The target is a bacterial four-helix bundle protein: MVKMDKSYKNLKIWQKADLVFDMVCEDIKNWPNDKVANSISYQVLDSTGSISANIAEGYGRGGPREFEQFLRYSRGSCAETDNWLFKAQKRNFITDSRYKSYEKLMEELNIKESTK

The starting binder was a nanobody, numbered sequentially along its chain: EVQLVESGGGLVQPGGSLRLSCAASGRTTVFLAMAWFRQAPGQEREFVAGIRSVDGSTLYADSVRGRFTNSRDNSKNTLYLQMNSLRAEDTAVYYCAASDTLPDEVPTSPSEFQYWGQGTLVTVSS

Predicted structure:
Amino acid sequence: MVKMDKSYKNLKIWQKADLVFDMVCEDIKNWPNDKVANSISYQVLDSTGSISANIAEGYGRGGPREFEQFLRYSRGSCAETDNWLFKAQKRNFITDSRYKSYEKLMEELNIKESTK
Amino acid sequence: EVQLVESGGGLVQPGGSLRLSCAASGRTTVFLAMAWFRQAPGQEREFVAGIRSVDGSTLYADSVRGRFTNSRDNSKNTLYLQMNSLRAEDTAVYYCAASDTLPDEVPTSPSEFQYWGQGTLVTVSS
């Protein structure tokens, strides 16, 4: 079996996306155990995971055109993640300050992804 | 809830080395900045070294640059301060601080940190 190229982990944009995923993973541990919180937590984990997964996939397929296309998919996943985090913030599952930190991190991701 | 616990302080001779550790316990969170501060008797708390989590940027106070190394465990739960070539003026209580708010730059003011440890005493004396 050919060994997989794992160099995508050296990409700064991937590392930032991975940090956002870790933040979501830790934050949701403190959310209430009810239908609304569980539904939002499932959705935001999926969308946040897609941010870094799309970066890794675009890197793995090779070529700058293919990479740019997957960065566009990752940008879409950032928008979906913001949607779910906004809903979480409105229900006080995360603080306003924490939501603004997510917003800033994802904005930095979008800028880097568009310039690359 | 979140508790930061420093360890590794003690008595050491000038020119010696110490390694401080800071671990989080209780409810977990991903910190977005962490730093070491120190306070000598009769002095204000001063910045020693800091790390911005998102890009790993580090900053050192001029008085410790080249002698101290600030580093973080990949788990992001533990902050270390390797202190080499210690001097009498390094004698202080050393505090670990952390923030769950994303800073624009490595923060250097105590007011930018929400979580603080109890401190660990470092004494550099002959």
């Amino acid at each position: 079996m050919v060994k997989m190229d794992k160099s995508y982990k050296n990409l700064k944009i991937w590392q930032k996306a991975d940090l956002v995923f870790d933040m979501v993973c830790e934050d949701i541990k403190n959310w209430p155990n009810d239908k609304v919180a569980n539904s939002i937590s499932y959705q935001v984990l999926d969308s946040t995971g897609s941010i870094s997964a799309n970066i890794a996939e675009g890197y793995g397929r090779g070529g700058p055109r293919e990479f740019e296309q997957f960065l566009r998919y990752s940008r879409g996943s950032c928008a979906e993640t913001d949607n779910w985090l906004f809903k979480a913030q409105k229900r006080n599952f995360i603080t306003d300050s924490r939501y603004k930190s997510y917003e800033k991190l994802m904005e930095e991701l979008n800028i880097k992804e568009s310039t690359k | 809830e979140v508790q930061l616990v420093e360890s590794g302080g003690g008595l050491v001779q000038p020119g010696g080395s110490l390694r401080l550790s800071c671990a989080a316990s209780g409810r977990t969170t991903v910190f977005l900045a962490m730093a070491w501060f120190r306070q000598a008797p009769g002095q204000e708390r001063e910045f020693v070294a800091g790390i911005r989590s998102v890009d790993g940027s580090t900053l050192y106070a001029d008085s410790v640059r080249g002698r101290f190394t600030n580093s973080r465990d990949n788990s992001k739960n533990t902050l270390y301060l390797q202190m080499n070539s210690l001097r009498a003026e390094d004698t202080a209580v050393y505090y670990c601080a952390a923030s769950d708010t994303l800073p624009d730059e490595v923060p250097t003011s105590p007011s930018e940190f929400q979580y603080w440890g109890q401190g660990t005493l470092v004494t550099v004396s002959s």

All structures and binding effects here were computed, not measured, and may be mistaken.

## Round 1: L32E/R52H/L102W

The binder's L32 touched target M23, and its R52 formed a salt bridge with target E108. Its L102 lay against target S101, K104 and L105, with backbone hydrogen bonds to S101 and K104. If L32E/R52H/L102W was applied, binding was predicted to fall sharply. No reliable pose emerged, and no single substitution could be blamed.

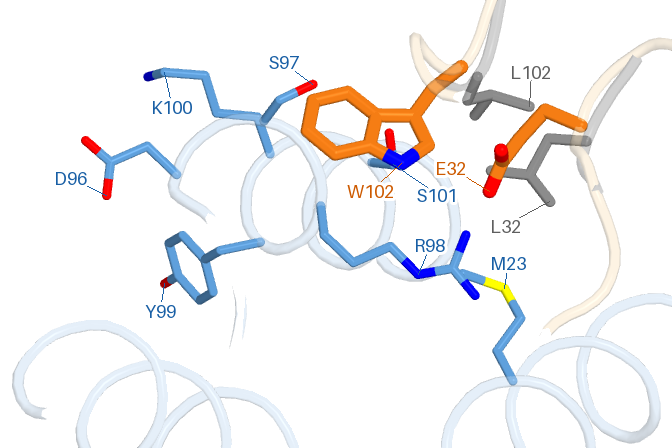
L102W and L32E overlaid on the earlier pose near target M23 and D96 to S101, with old side chains gray, new ones orange and target residues blue. These views use one predicted model apiece and draw its polar contacts as dashes; the description keeps to bonds found in a majority of the models.

## Round 2: R52E/D100V/L102S

Besides R52 and L102, this round changed binder D100, which had a backbone hydrogen bond with target R98. R52E/D100V/L102S probably impaired binding severely, according to the prediction. The binder could not be placed with confidence. Repulsion between its E52 and target E108 was one possible cause.

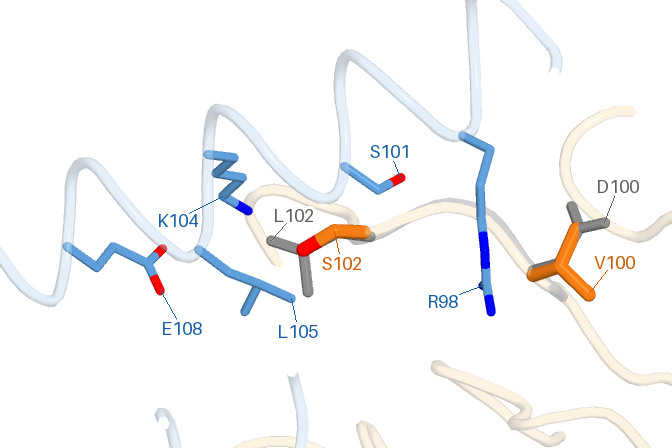
L102S and D100V beside target R98, S101, K104, L105 and E108.

## Round 3: V54W/L102K

Binder V54, in CDR2, touched target K16, L19 and L105, sharing the last with binder L102. V54W/L102K was likely a major setback for modelled binding. With no dependable pose, the bulk of tryptophan and the charge of lysine were both suspects.

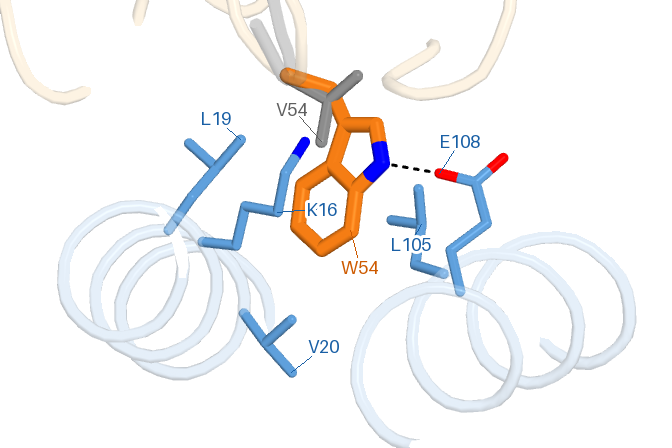
V54W among target K16, L19, V20, L105 and E108.

## Round 4: L102K

Here only the CDR3 leucine resting on target S101, K104 and L105 changed. The entry for L102K was a large predicted regression from the current lead, still the starting design. Lysine alone left the pose uncertain, suggesting that a charged tip suited the hydrophobic surface around target L105 poorly.

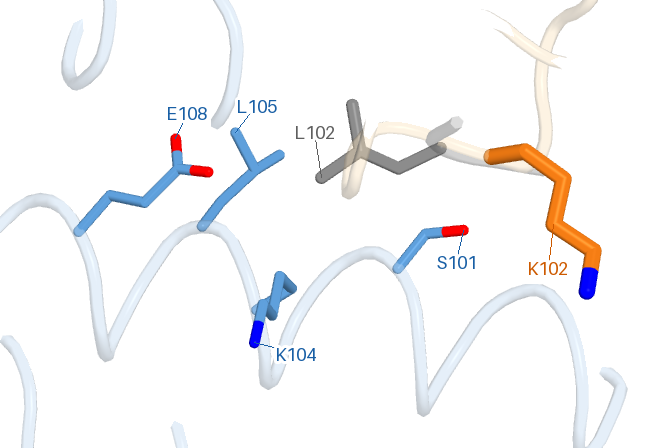
L102K beside target S101, K104, L105 and E108.

## Round 5: R27N/D100R

Binder R27 leaned on target N30, while binder D100 had its backbone bond with target R98. What R27N/D100R did to predicted binding was weaken it. N27 made no lasting contact. R100 kept the backbone bond and formed salt bridges with target E26 and D27, but sat near the positive R98. That repulsion, or losing the N30 contact, may have outweighed the gains.

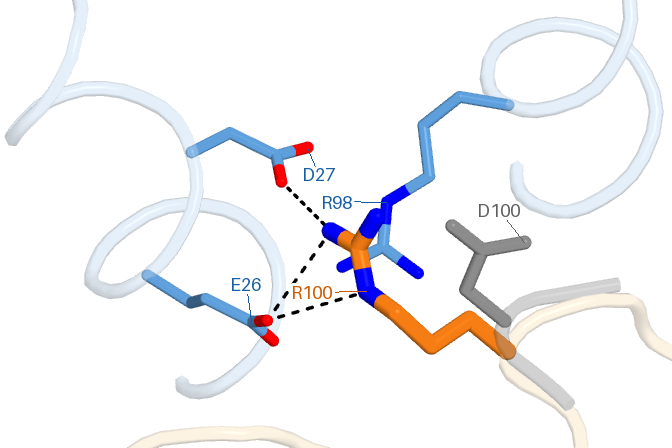
D100R with target E26, D27 and R98.

## Round 6: R27Q/D100E

The same binder residues, touching target N30 and R98, received different replacements. If R27Q/D100E was introduced, binding was expected to drop steeply. No trustworthy pose was available to explain why such mild chemical changes cost so much.

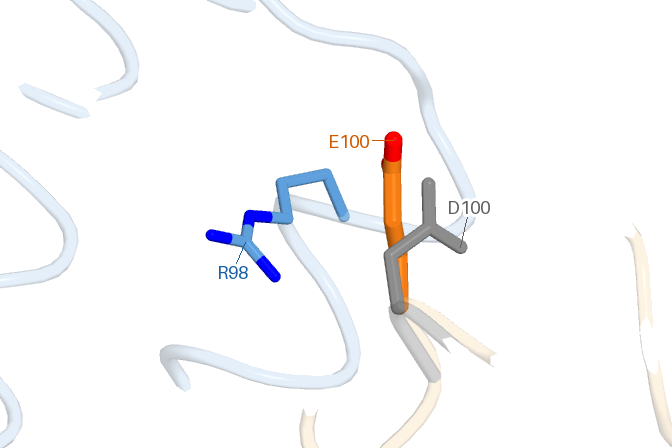
D100E next to target R98.

## Round 7: T28R

Binder T28, in CDR1, was hydrogen-bonded to target E26. T28R probably improved binding, as computed, and the variant became the current lead. R28 formed a salt bridge with target D27, despite lying near target R98. Binder T29 and V30 gained hydrogen bonds to target E26, while V30 let go of target M23 and R98. The loop apparently benefited from engaging this acidic patch more fully.

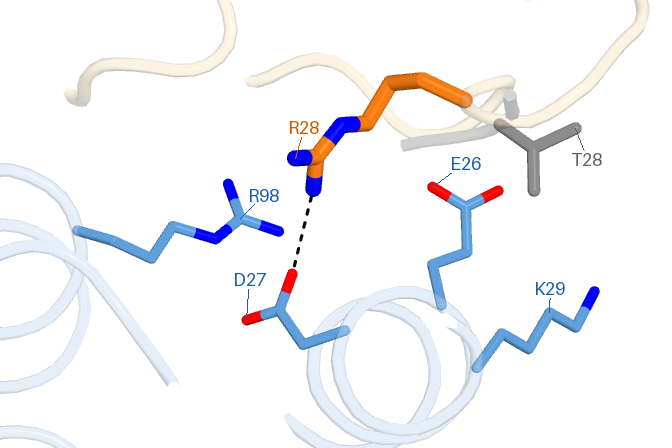
T28R with target E26, D27, K29 and R98.

## Round 8: T29V/V30I/L102Y

Binder T29 held target E26 through side-chain and backbone hydrogen bonds, V30 touched target D22 and E26, and L102 still lay by target L105. T29V/V30I/L102Y was likely a serious setback for predicted affinity. The pose was unresolved. Valine lacks threonine's hydroxyl, a plausible cost, but the substitutions were not separated.

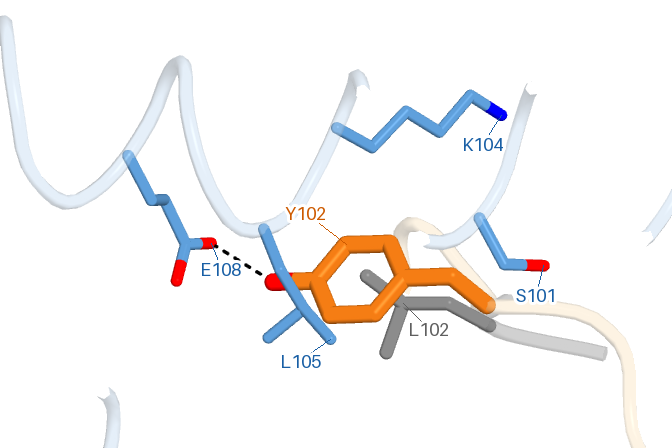
L102Y beside target S101, K104, L105 and E108.

## Round 9: R28S

Binder R28 carried the salt bridge to target D27. R28S went down as a predicted regression from the current lead. S28 hydrogen-bonded to target E26, as threonine had, and binder T29 and V30 returned to their earlier contacts. A short hydroxyl side chain seemed unable to reach D27 and hold the loop's newer arrangement.

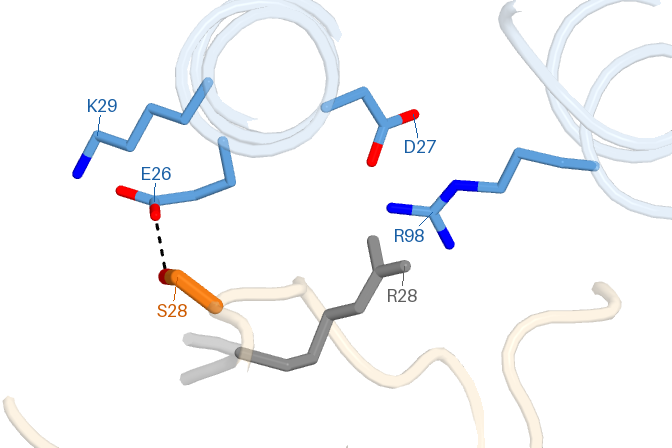
R28S with target E26, D27, K29 and R98.

## Round 10: V30I/L32F

In CDR1, V30 touched target D22 and E26, and L32 touched target L19 and M23. What V30I/L32F did to modelled binding was strengthen it, and both substitutions were carried forward. I30 added target M23 to its contacts, F32 lay against target M23 and S101, and binder D100 gained a salt bridge with target R98. Larger hydrophobic side chains may have filled the space around M23 better, though neither was tested alone.

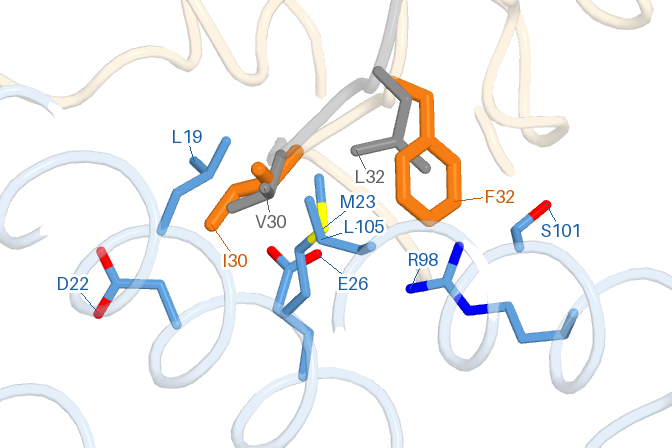
V30I and L32F among target L19, D22, M23, E26, R98, S101 and L105.

## Round 11: L102R

Binder L102 still covered target S101, K104 and L105. If L102R was applied, binding was predicted to go far down. R102 found no stable partner, the binder shifted, and the salt bridges to target D27 and E108 disappeared. As with lysine, a positive charge beside target K104 was presumably unwelcome.

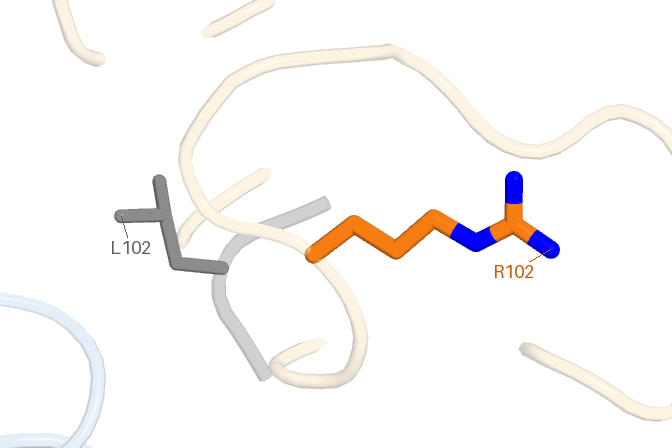
L102R, with the old binder overlaid on the new pose.

## Round 12: S53R/L102Y/P103T

Binder S53 only grazed target L19, and P103 only brushed target K104, whereas L102 sat firmly in its usual site. S53R/L102Y/P103T probably improved binding greatly, by prediction, and gave the new current lead. Y102 kept leucine's packing and added a hydrogen bond to target E108. R53 rested on target L19, while T103 made no persistent contact. Tyrosine's ring and hydroxyl offered a plausible explanation, although this round could not apportion credit. Since the binder now accommodated both I30 and Y102, suspicion for round 8 fell on T29V or the different surrounding sequence.

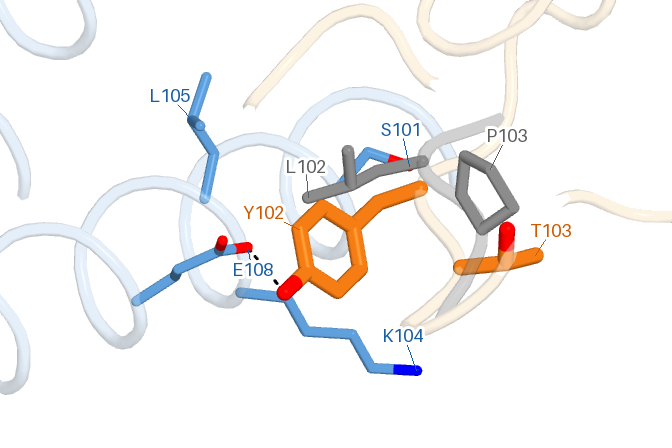
L102Y and P103T beside target S101, K104, L105 and E108.

## Round 13: R27I/Y102Q

Binder R27 touched target N30, and Y102 spanned target S101, K104, L105 and E108. R27I/Y102Q was likely a heavy setback for computed binding. No credible pose was found. Glutamine can hydrogen-bond but lacks a broad ring, which may have mattered, as may the loss of R27.

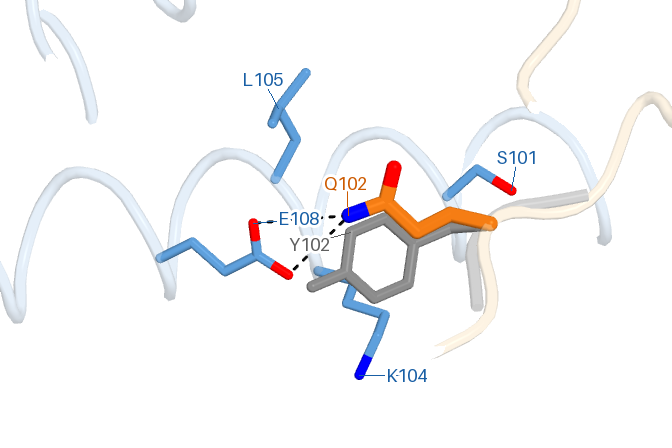
Y102Q beside target S101, K104, L105 and E108.

## Round 14: Y102L

The binder's Y102, bonded to target S101 and E108, reverted to leucine while R53 and T103 stayed. The entry for Y102L was a large predicted regression from the current lead. Leucine still touched target S101, K104 and L105, but the hydrogen bonds were gone, and a regained salt bridge from binder D104 to target K104 did not compensate. This isolated tyrosine's value in this design, probably its combination of packing and polar bonding.

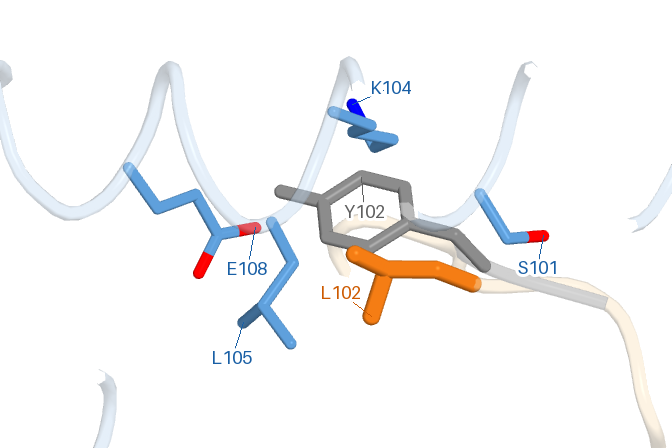
Y102L beside target S101, K104, L105 and E108.

## Round 15: T29R/D100Y

Binder T29 was hydrogen-bonded to target E26, while D100 now only skimmed target R98 and S101. What T29R/D100Y did to predicted binding was weaken it greatly. R29 kept only the backbone bond, and binder F32 lost target L105. These losses may have outweighed the hydrogen bonds that Y100 made to target E26 and R98.

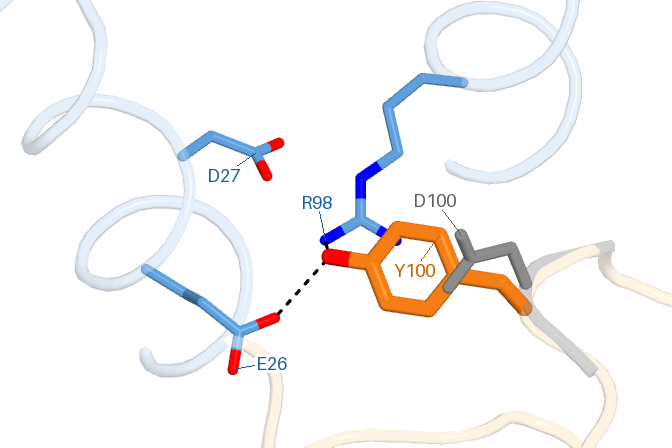
D100Y with target E26, D27 and R98.

## Round 16: R28T/I30M/P107S

Binder R28 paired with target D27, I30 lay against target D22, M23 and E26, and P107 had no regular contact with the target. If R28T/I30M/P107S was introduced, binding was expected to decline steeply. The binder's placement was uncertain. Losing R28 probably contributed, given round 9, but the other substitutions could also have hurt.

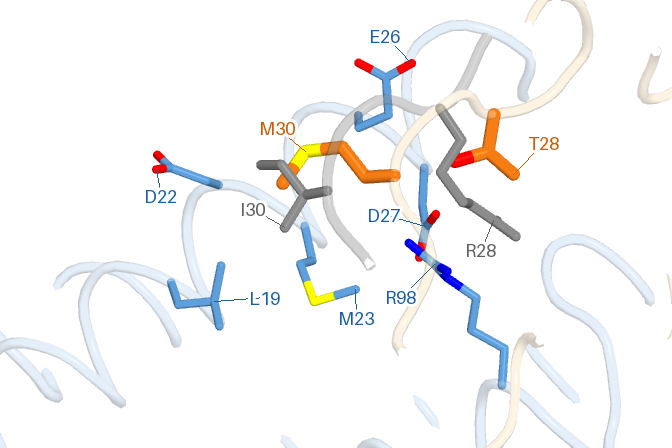
I30M and R28T among target L19, D22, M23, E26, D27 and R98.

## Round 17: R27S/R53M

Binder R27 and R53 rested on target N30 and L19, respectively. R27S/R53M probably impaired binding badly, as modelled, and was not kept. Without a reliable pose, contacts could not explain the loss.

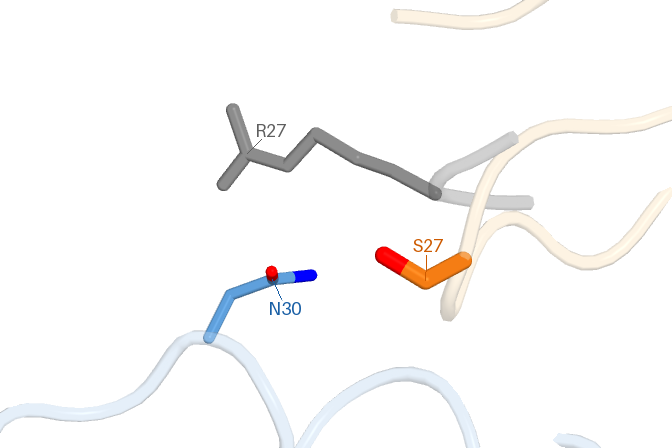
R27S overlaid on the earlier pose near target N30.

## What the predictions favored

The best design carried T28R/V30I/L32F/S53R/L102Y/P103T, had a confidently modelled interface and was predicted to bind far better than the start.

Its sequence was: EVQLVESGGGLVQPGGSLRLSCAASGRRTIFFAMAWFRQAPGQEREFVAGIRRVDGSTLYADSVRGRFTNSRDNSKNTLYLQMNSLRAEDTAVYYCAASDTYTDEVPTSPSEFQYWGQGTLVTVSS

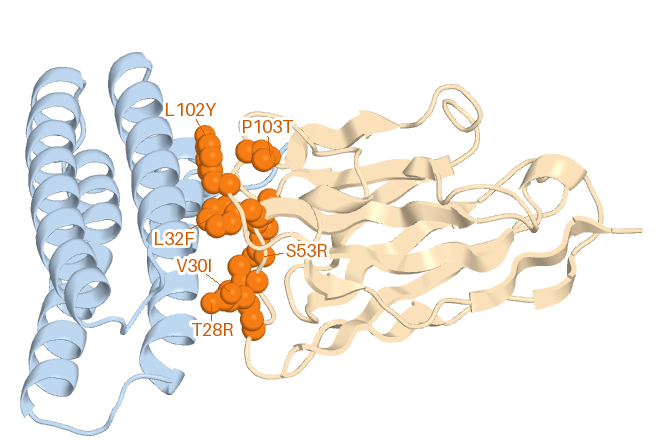
The final complex, with the target pale blue, the binder pale orange and side chains that differ from the start as orange spheres.

In CDR3, the predictions favored tyrosine at binder position 102, lying against target S101, K104 and L105 and hydrogen-bonding to E108. Lysine and arginine were each strongly disfavored there. Tryptophan, serine and glutamine appeared only in losing combinations.

In CDR1, they favored arginine at 28 to reach target D27, threonine at 29 to bond with target E26, and the hydrophobic pair I30 and F32 around target M23. In CDR2, the best design paired R52 with target E108, laid R53 on target L19 and kept the compact V54 against target K16, L105 and E108, though none of these was tested alone.

Every variant that replaced binder R27, T29, R52 or D100 fared worse, always alongside other substitutions, so the predictions tentatively favored leaving them in place. Even new salt bridges or hydrogen bonds from position 100 were not enough to raise predicted binding.